The starting design was a nanobody of 114 residues, directed at a eukaryotic NAD(P)H dehydrogenase (quinone).

Target sequence: MTVKIYILFYSTYGHTYKLALQQQKGVNSVEGVESILYQVPETLPPEILEKIHAPPKPDVPTLEVQQLPDADGFIFGFPTRYGTMPAQFKAFWDGTGGLWAKGSLVGKPATMFTSTASQGGGQETTILTSLSNFVHHGMIYVPPGYAFGAPMYRLDEAITL

Starting nanobody: QVQLQESGGGLVQAGGSLRLSCAASGSISSILAMGWYRQAPGKQREFVAISYIEKSFYAGSVKGRFTISRDNAKNTVYLQMNSLEPEDTAVYYCNVTGLLGQYWGQGTQVTVSA

Folding the sequences together gives this model.
Amino acid sequence: MTVKIYILFYSTYGHTYKLALQQQKGVNSVEGVESILYQVPETLPPEILEKIHAPPKPDVPTLEVQQLPDADGFIFGFPTRYGTMPAQFKAFWDGTGGLWAKGSLVGKPATMFTSTASQGGGQETTILTSLSNFVHHGMIYVPPGYAFGAPMYRLDEAITL
Amino acid sequence: QVQLQESGGGLVQAGGSLRLSCAASGSISSILAMGWYRQAPGKQREFVAISYIEKSFYAGSVKGRFTISRDNAKNTVYLQMNSLEPEDTAVYYCNVTGLLGQYWGQGTQVTVSA
């Protein structure tokens, strides 16, 4: 059976999207593992996106929360905002109450990567403050540098700054 | 670094019980989770149970029969396995997870005879 990994990201200016593509290359190099790239819905109005000079969203499908149980594991990616995830990603998590009530994500491995504009700026804090979502869903946090066994468990090799 | 010492595996008849232990030593203040996985011959490694500090979770196949617990003073995680079935036969691996890394035990064999 092929192991299916969802790579789910939010990116305002494309930097996190470029990192997500690198994660996908790493995952897809593992025999018996495939990855699918998704983005979370934008929450900013188009008028605000224009004012902040955000480029167009990448040509990547948006994931609905009901699709999360279809994956065997997850890589979540987002820029850091004040030592935590951006509002767009937290809004996605806020929609998962039905999955939480059913325990639909229990036992699924999940890791995350984050980017920051400043050197050394808040990456560990962002990981730590985001972990509560994994814990409350009963997901298995996989730290950076962890090698999964065969075949899906090499996700951390693709997680580099 | 974290070192893991597993114990408690063995041979047991169906319907019996075993208690696995895994003691962690080393950089203990970084431990977020302790858990158990298993791998049966010809199968992939699968999740059994995990204990975060305040919450524990189980695979559906073991819920109600297995209980994970921690002794935080000893940095030891336990897996009480009751009502064992031949399908529970596997090598059981302890896992300890911190913020920046995780560690695996060497595995302990559990064999459940009919």

All structures and binding effects described here were inferred by computation, not observed in experiments. Numbering runs sequentially along each chain, without an antibody scheme.

The nanobody sat across the target's loop from G138 to P144 and the helical surface before it. From the binder's CDR2, Y52 lay against V135 and hydrogen-bonded to the backbone of M139 and Y141, while I50, K55 and F57 met neighbouring residues. From CDR3, L99 rested on I127 and L128, flanked by T97, L100 and Q102. L32 in CDR1 touched Y141, and framework F47 covered G107 and I140.

## Mutant 1

The first mutation was Q to R at position 102 in CDR3, where glutamine lay against the target's P143 and Y146. The interaction was predicted to lose much of its strength relative to the starting design. No reliable pose emerged, so there were no contacts to explain the loss.

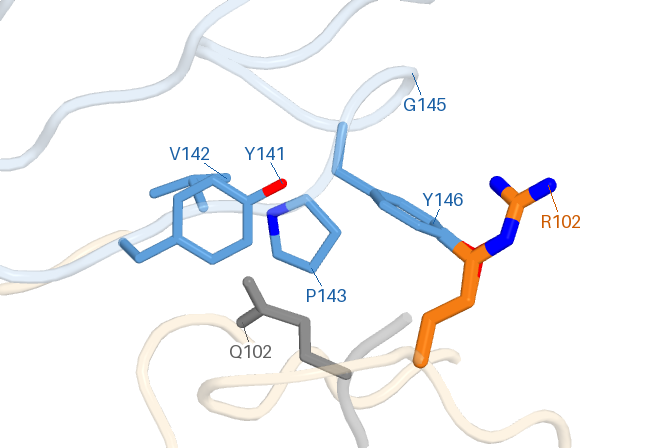
Q to R at position 102 near target P143 and Y146, with the old side chain gray, the new one orange and target residues blue. Throughout, dashed lines are the polar contacts of just the one model drawn; the description keeps to bonds found in a majority of the models.

## Mutant 2

The same glutamine was changed next, Q to P at position 102. The mutant showed a large loss in predicted affinity and could not be placed with confidence. Proline restricts the backbone and lacks an amide hydrogen, which may have disturbed the base of CDR3.

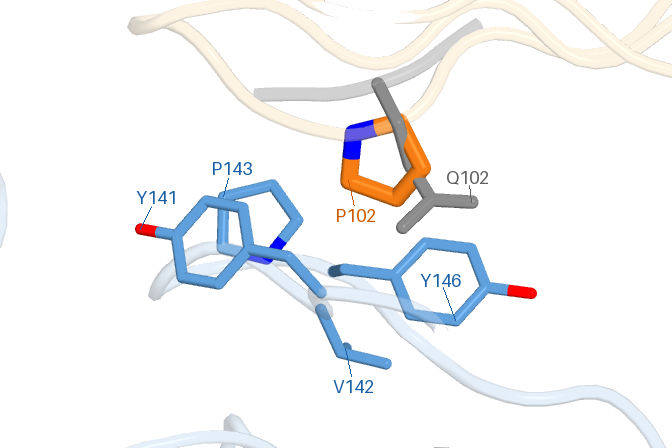
Q to P at position 102, overlaid on the earlier pose near target P143 and Y146.

## Mutant 3

G to S at position 101 altered a CDR3 residue that only grazed the target's P143. It made the binder more potent in the prediction, and this became the best design so far. Serine also only grazed P143, so the contacts did not explain the gain; it may have steadied the loop.

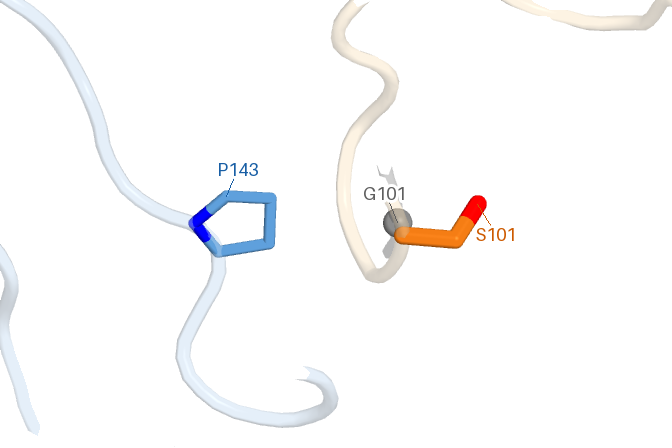
G to S at position 101 beside target P143.

## Mutant 4

This mutant combined F to W at position 57, Y to L at 58, L to Y at 99 and S to G at 101. F57 had covered the target's V106, V135, H137 and G138, and L99 had met E124, I127, L128 and Y141; the other two made glancing contact. The modelled interaction was far weaker than that of the best design so far, with no dependable pose. Larger rings at 57 and 99 may have crowded the interface, but neither was tested alone.

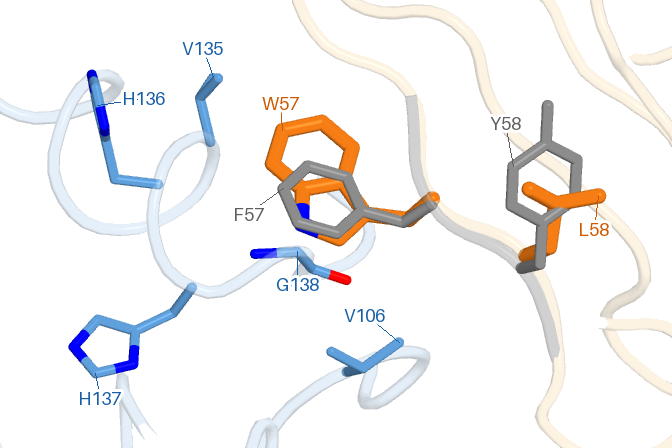
F to W at position 57 and Y to L at 58, overlaid on the earlier pose near target V106 and V135 to G138.

## Mutant 5

F to Y at position 57 added a hydroxyl to the CDR2 ring lying on the target's V106, V135, H137 and G138. Predicted affinity rose, and the mutation was carried forward. Tyrosine kept that packing and added hydrogen bonds to the backbone of V135 and H136, the likely source of the gain.

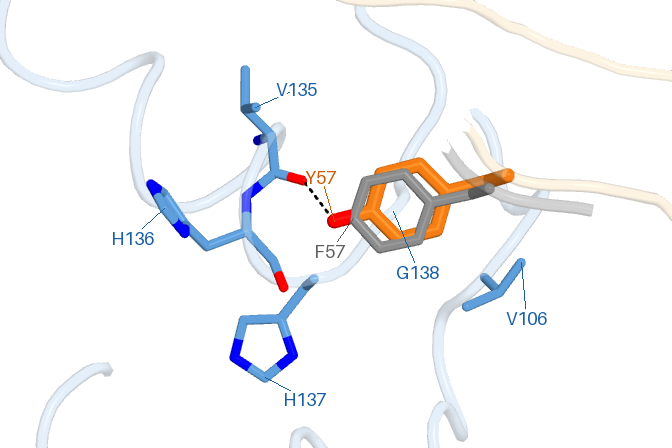
F to Y at position 57 among target V106 and V135 to G138.

## Mutant 6

Y to N at position 52 replaced the CDR2 residue that touched the target's V135 and bonded to the backbone of M139 and Y141. It rendered the binder far less potent in the prediction. Asparagine bonded to the V135 backbone instead, probably being too short to reach the old partners. The binder's I53 and E54 picked up contacts, while K55 left H136 and Y57 lost its packing on V135.

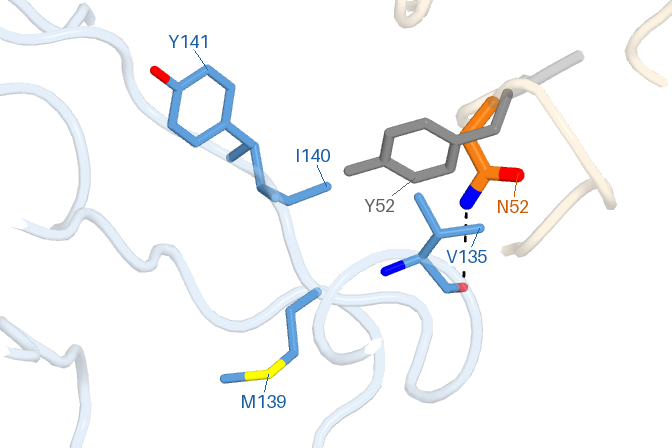
Y to N at position 52 near target V135, M139 and Y141.

## Mutant 7

G to T at position 98 put a side chain where CDR3 only brushed the target's Y141 and P143. The computed interaction kept about the strength of the best design so far, which stayed unchanged. Threonine made equally little contact.

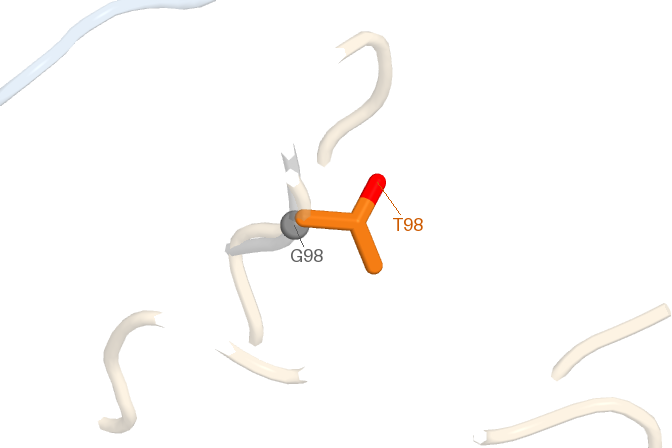
G to T at position 98, with no target residue close enough to draw.

## Mutant 8

Q to R at position 102 returned, now alongside Y57 and S101, with glutamine still lying on the target's P143 and Y146. Predicted affinity was about level, and the mutation was not kept. Arginine retained that packing and bonded to the Y141 backbone, but the binder's L100 lost E124, perhaps cancelling the benefit. The contrast with mutant 1 suggested that arginine's effect depended on the surrounding sequence.

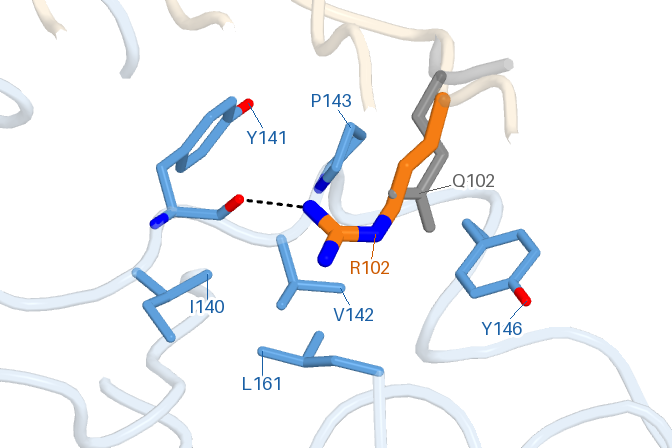
Q to R at position 102 near target Y141, P143 and Y146.

## Mutant 9

The mutations were L to V at position 32, Y to Q at 52, L to F at 100 and Q to G at 102. The old residues had met, respectively, the target's Y141, the V135 patch and adjoining backbone, E124, and P143 with Y146. Together the changes left the binder far less potent in the prediction. Q52 preserved the backbone bonds, V32 added L131 and F100 added I127. However, G102 hardly reached the target, F47 left G107, and Y57 lost its bond to H136. No single cause could be isolated.

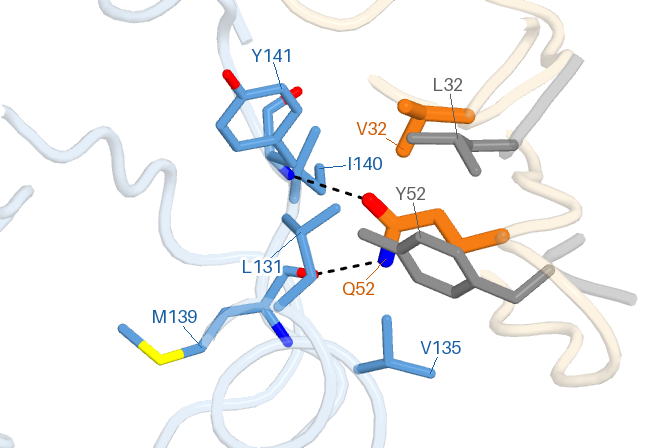
Y to Q at position 52 and L to V at 32, near target L131, V135 and Y141.

## Mutant 10

G to V at position 98 revisited the glycine at the edge of the target's Y141 and P143. The interaction was predicted to weaken sharply, and no convincing pose formed. Similarly shaped threonine had been tolerated, so size alone was an unlikely cause, and the reason remained unclear.

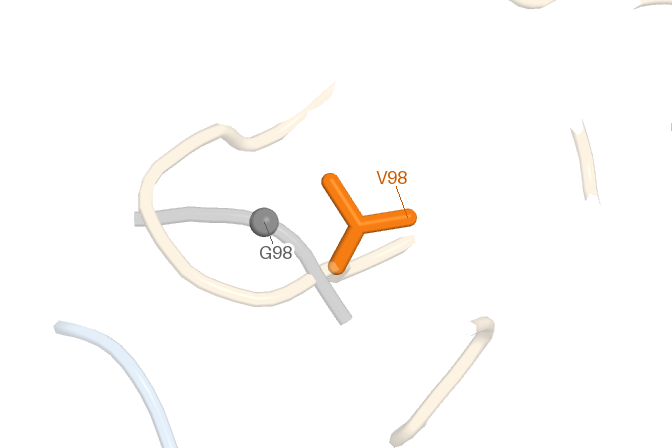
G to V at position 98, with no target residue within drawing range.

## Mutant 11

This mutant carried L to I at position 32, S to N at 56, G to T at 98 and L to F at 100. L32 had touched the target's Y141 and L100 its E124, while S56 and G98 made little or no contact. Predicted affinity improved, and all four mutations entered the best design so far.

I32 now met L131 instead of Y141, and F100 spread across E124, I127 and P144. N56 and T98 stayed peripheral, and the binder's K55 left H136. Broader hydrophobic packing was a plausible reason, though the gain belonged to the set as a whole.

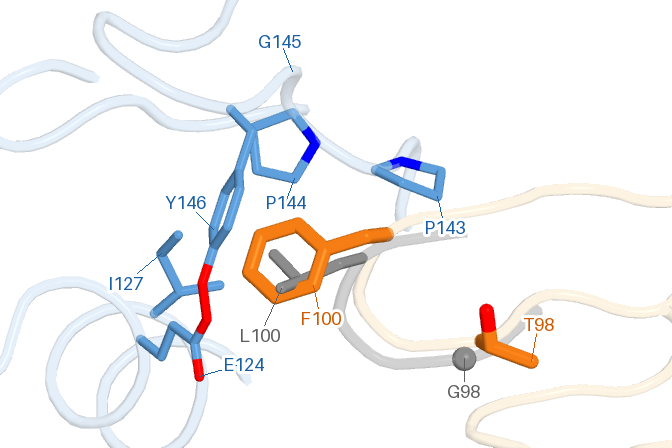
L to F at position 100 and G to T at 98, near target E124, I127 and P144.

## Mutant 12

The mutations were I to P at position 32, I to P at 50, T to S at 97 and T to V at 98. I32 had rested on the target's L131, I50 on I140, and T97 on Y141 and P143, which T98 only brushed. The changes made the binder far less potent in the prediction, with no reliable pose. The prolines may have distorted the backbone, and valine at 98 had already fared poorly alone.

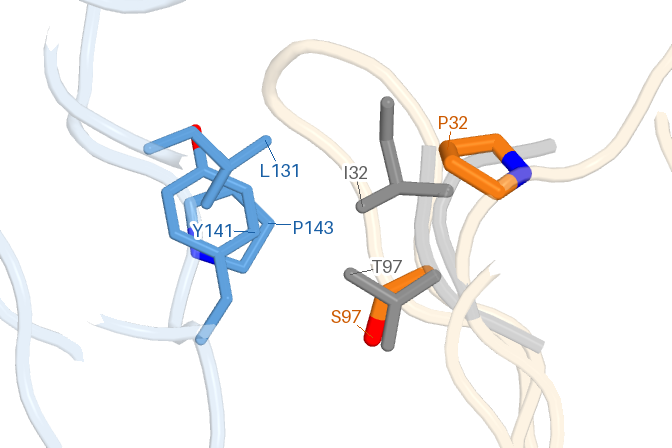
T to S at position 97 and I to P at 32, overlaid on the earlier pose near target L131, Y141 and P143.

## Mutant 13

I to E at position 32 came with Y to R at 57, Y to S at 58 and S to H at 101. I32 had touched the target's L131, and Y57 had packed and bonded around V135 to G138; the others were marginal. The modelled interaction fell far below that of the best design so far, and its pose was uncertain. Charges at two packing positions were a likely, though unisolated, cause.

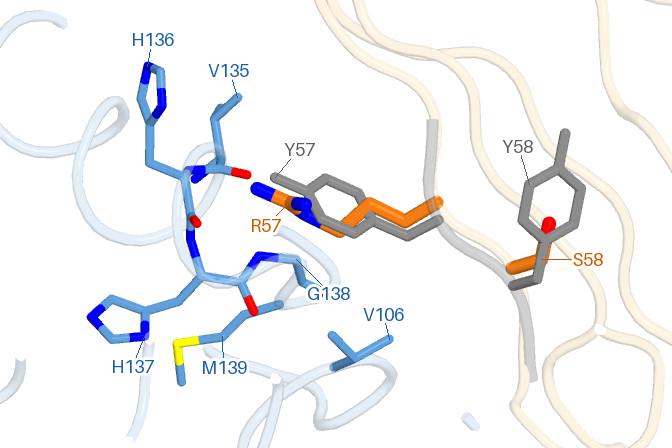
Y to R at position 57 and Y to S at 58, overlaid on the earlier pose near target V106 and V135 to M139.

## Mutant 14

L to Q at position 99 changed the CDR3 residue that lay on the target's I127 and L128 and bonded through its backbone to Y141. Predicted affinity dropped steeply. The pose shifted, glutamine held no lasting contact, and the binder's F100 lost I127 and P144. A polar amide probably could not replace leucine as an anchor on this nonpolar helix face.

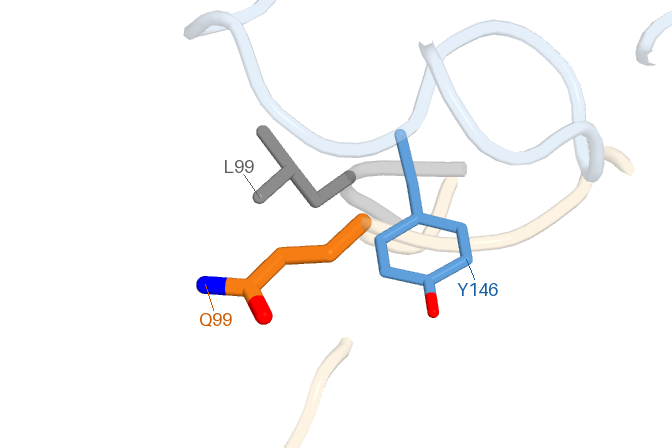
L to Q at position 99 near target Y146, with the old binder overlaid on the new pose.

## Mutant 15

This mutant joined Y to Q at position 52, Y to F at 57, F to L at 100 and Q to R at 102. Both tyrosines had bonded to the target's backbone, F100 had covered E124, I127 and P144, and Q102 had touched P143. The set rendered the binder far less potent in the prediction. Q52 kept its bonds but lost packing on Y141, F57 made no hydrogen bonds, and L100 made only light contact. R102 added V142 and Y146, apparently too little to compensate.

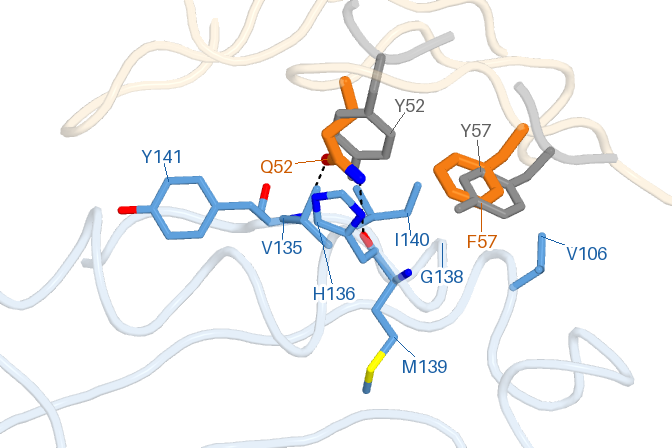
Y to F at position 57 and Y to Q at 52, near target V135, H136, M139 and Y141.

## Mutant 16

I to D at position 32 replaced the CDR1 side chain resting on the target's L131. The interaction was predicted to be much weaker, with no trustworthy pose. Burying a carboxylate beside leucine was probably costly, which would also fit the glutamate in mutant 13.

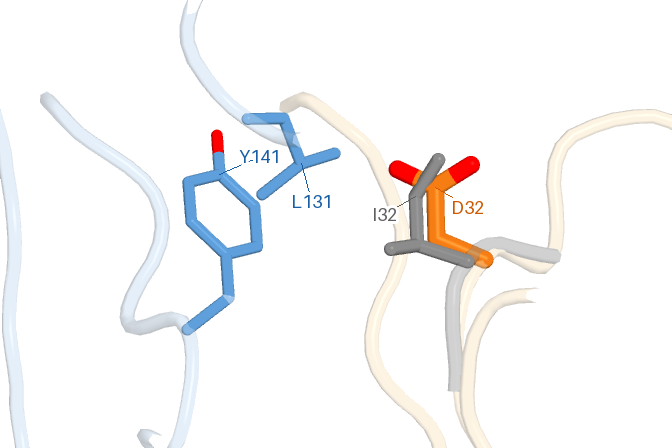
I to D at position 32, overlaid on the earlier pose near target L131 and Y141.

## Mutant 17

Y to T at position 52 removed the ring that lay on the target's V135 and Y141 and bonded to the M139 and Y141 backbone. The loss in predicted affinity was large. The pose moved, and threonine retained only V135. Across the substitutions here, tyrosine appeared to supply both reach and ring packing, since glutamine kept the bonds yet occurred only in much weaker mutants.

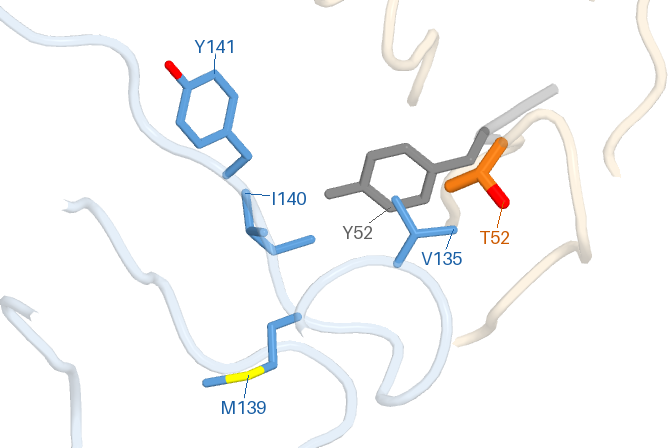
Y to T at position 52 near target V135, M139 and Y141.

## The final design

The best design overall was mutant 11, which differed from the start at I32, N56, Y57, T98, F100 and S101. It was predicted to bind far better than the starting nanobody, with a confidently modelled interface.

Final sequence: QVQLQESGGGLVQAGGSLRLSCAASGSISSIIAMGWYRQAPGKQREFVAISYIEKNYYAGSVKGRFTISRDNAKNTVYLQMNSLEPEDTAVYYCNVTTLFSQYWGQGTQVTVSA

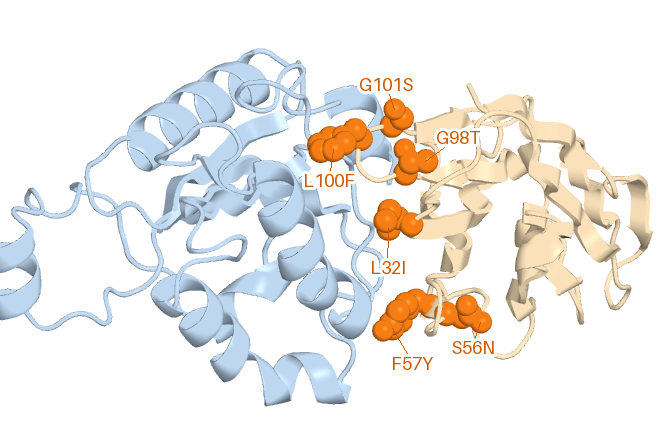
The final complex, with the target pale blue, the binder pale orange and side chains that differ from the start as orange spheres.

## What the target wants

The predictions favored hydrophobic cover for the target's helix: leucine at binder position 99 on I127 and L128 and, with less direct evidence, isoleucine at 32 on L131 and phenylalanine at 100 reaching I127 and P144. They also favored tyrosines at 52 and 57, which combined ring packing with hydrogen bonds to the target's backbone between V135 and Y141. Around this core, the binder's Y37, F47 and I50 enclosed I140, T97 and Q102 met P143, and W104 touched L161. Serine was preferred to glycine at 101.

The predictions disfavored acidic residues at 32, glutamine at 99, smaller side chains at 52, valine at 98 and proline at 102. Arginine at 102 was at best neutral, a reminder that an added hydrogen bond need not improve predicted binding when packing is lost nearby.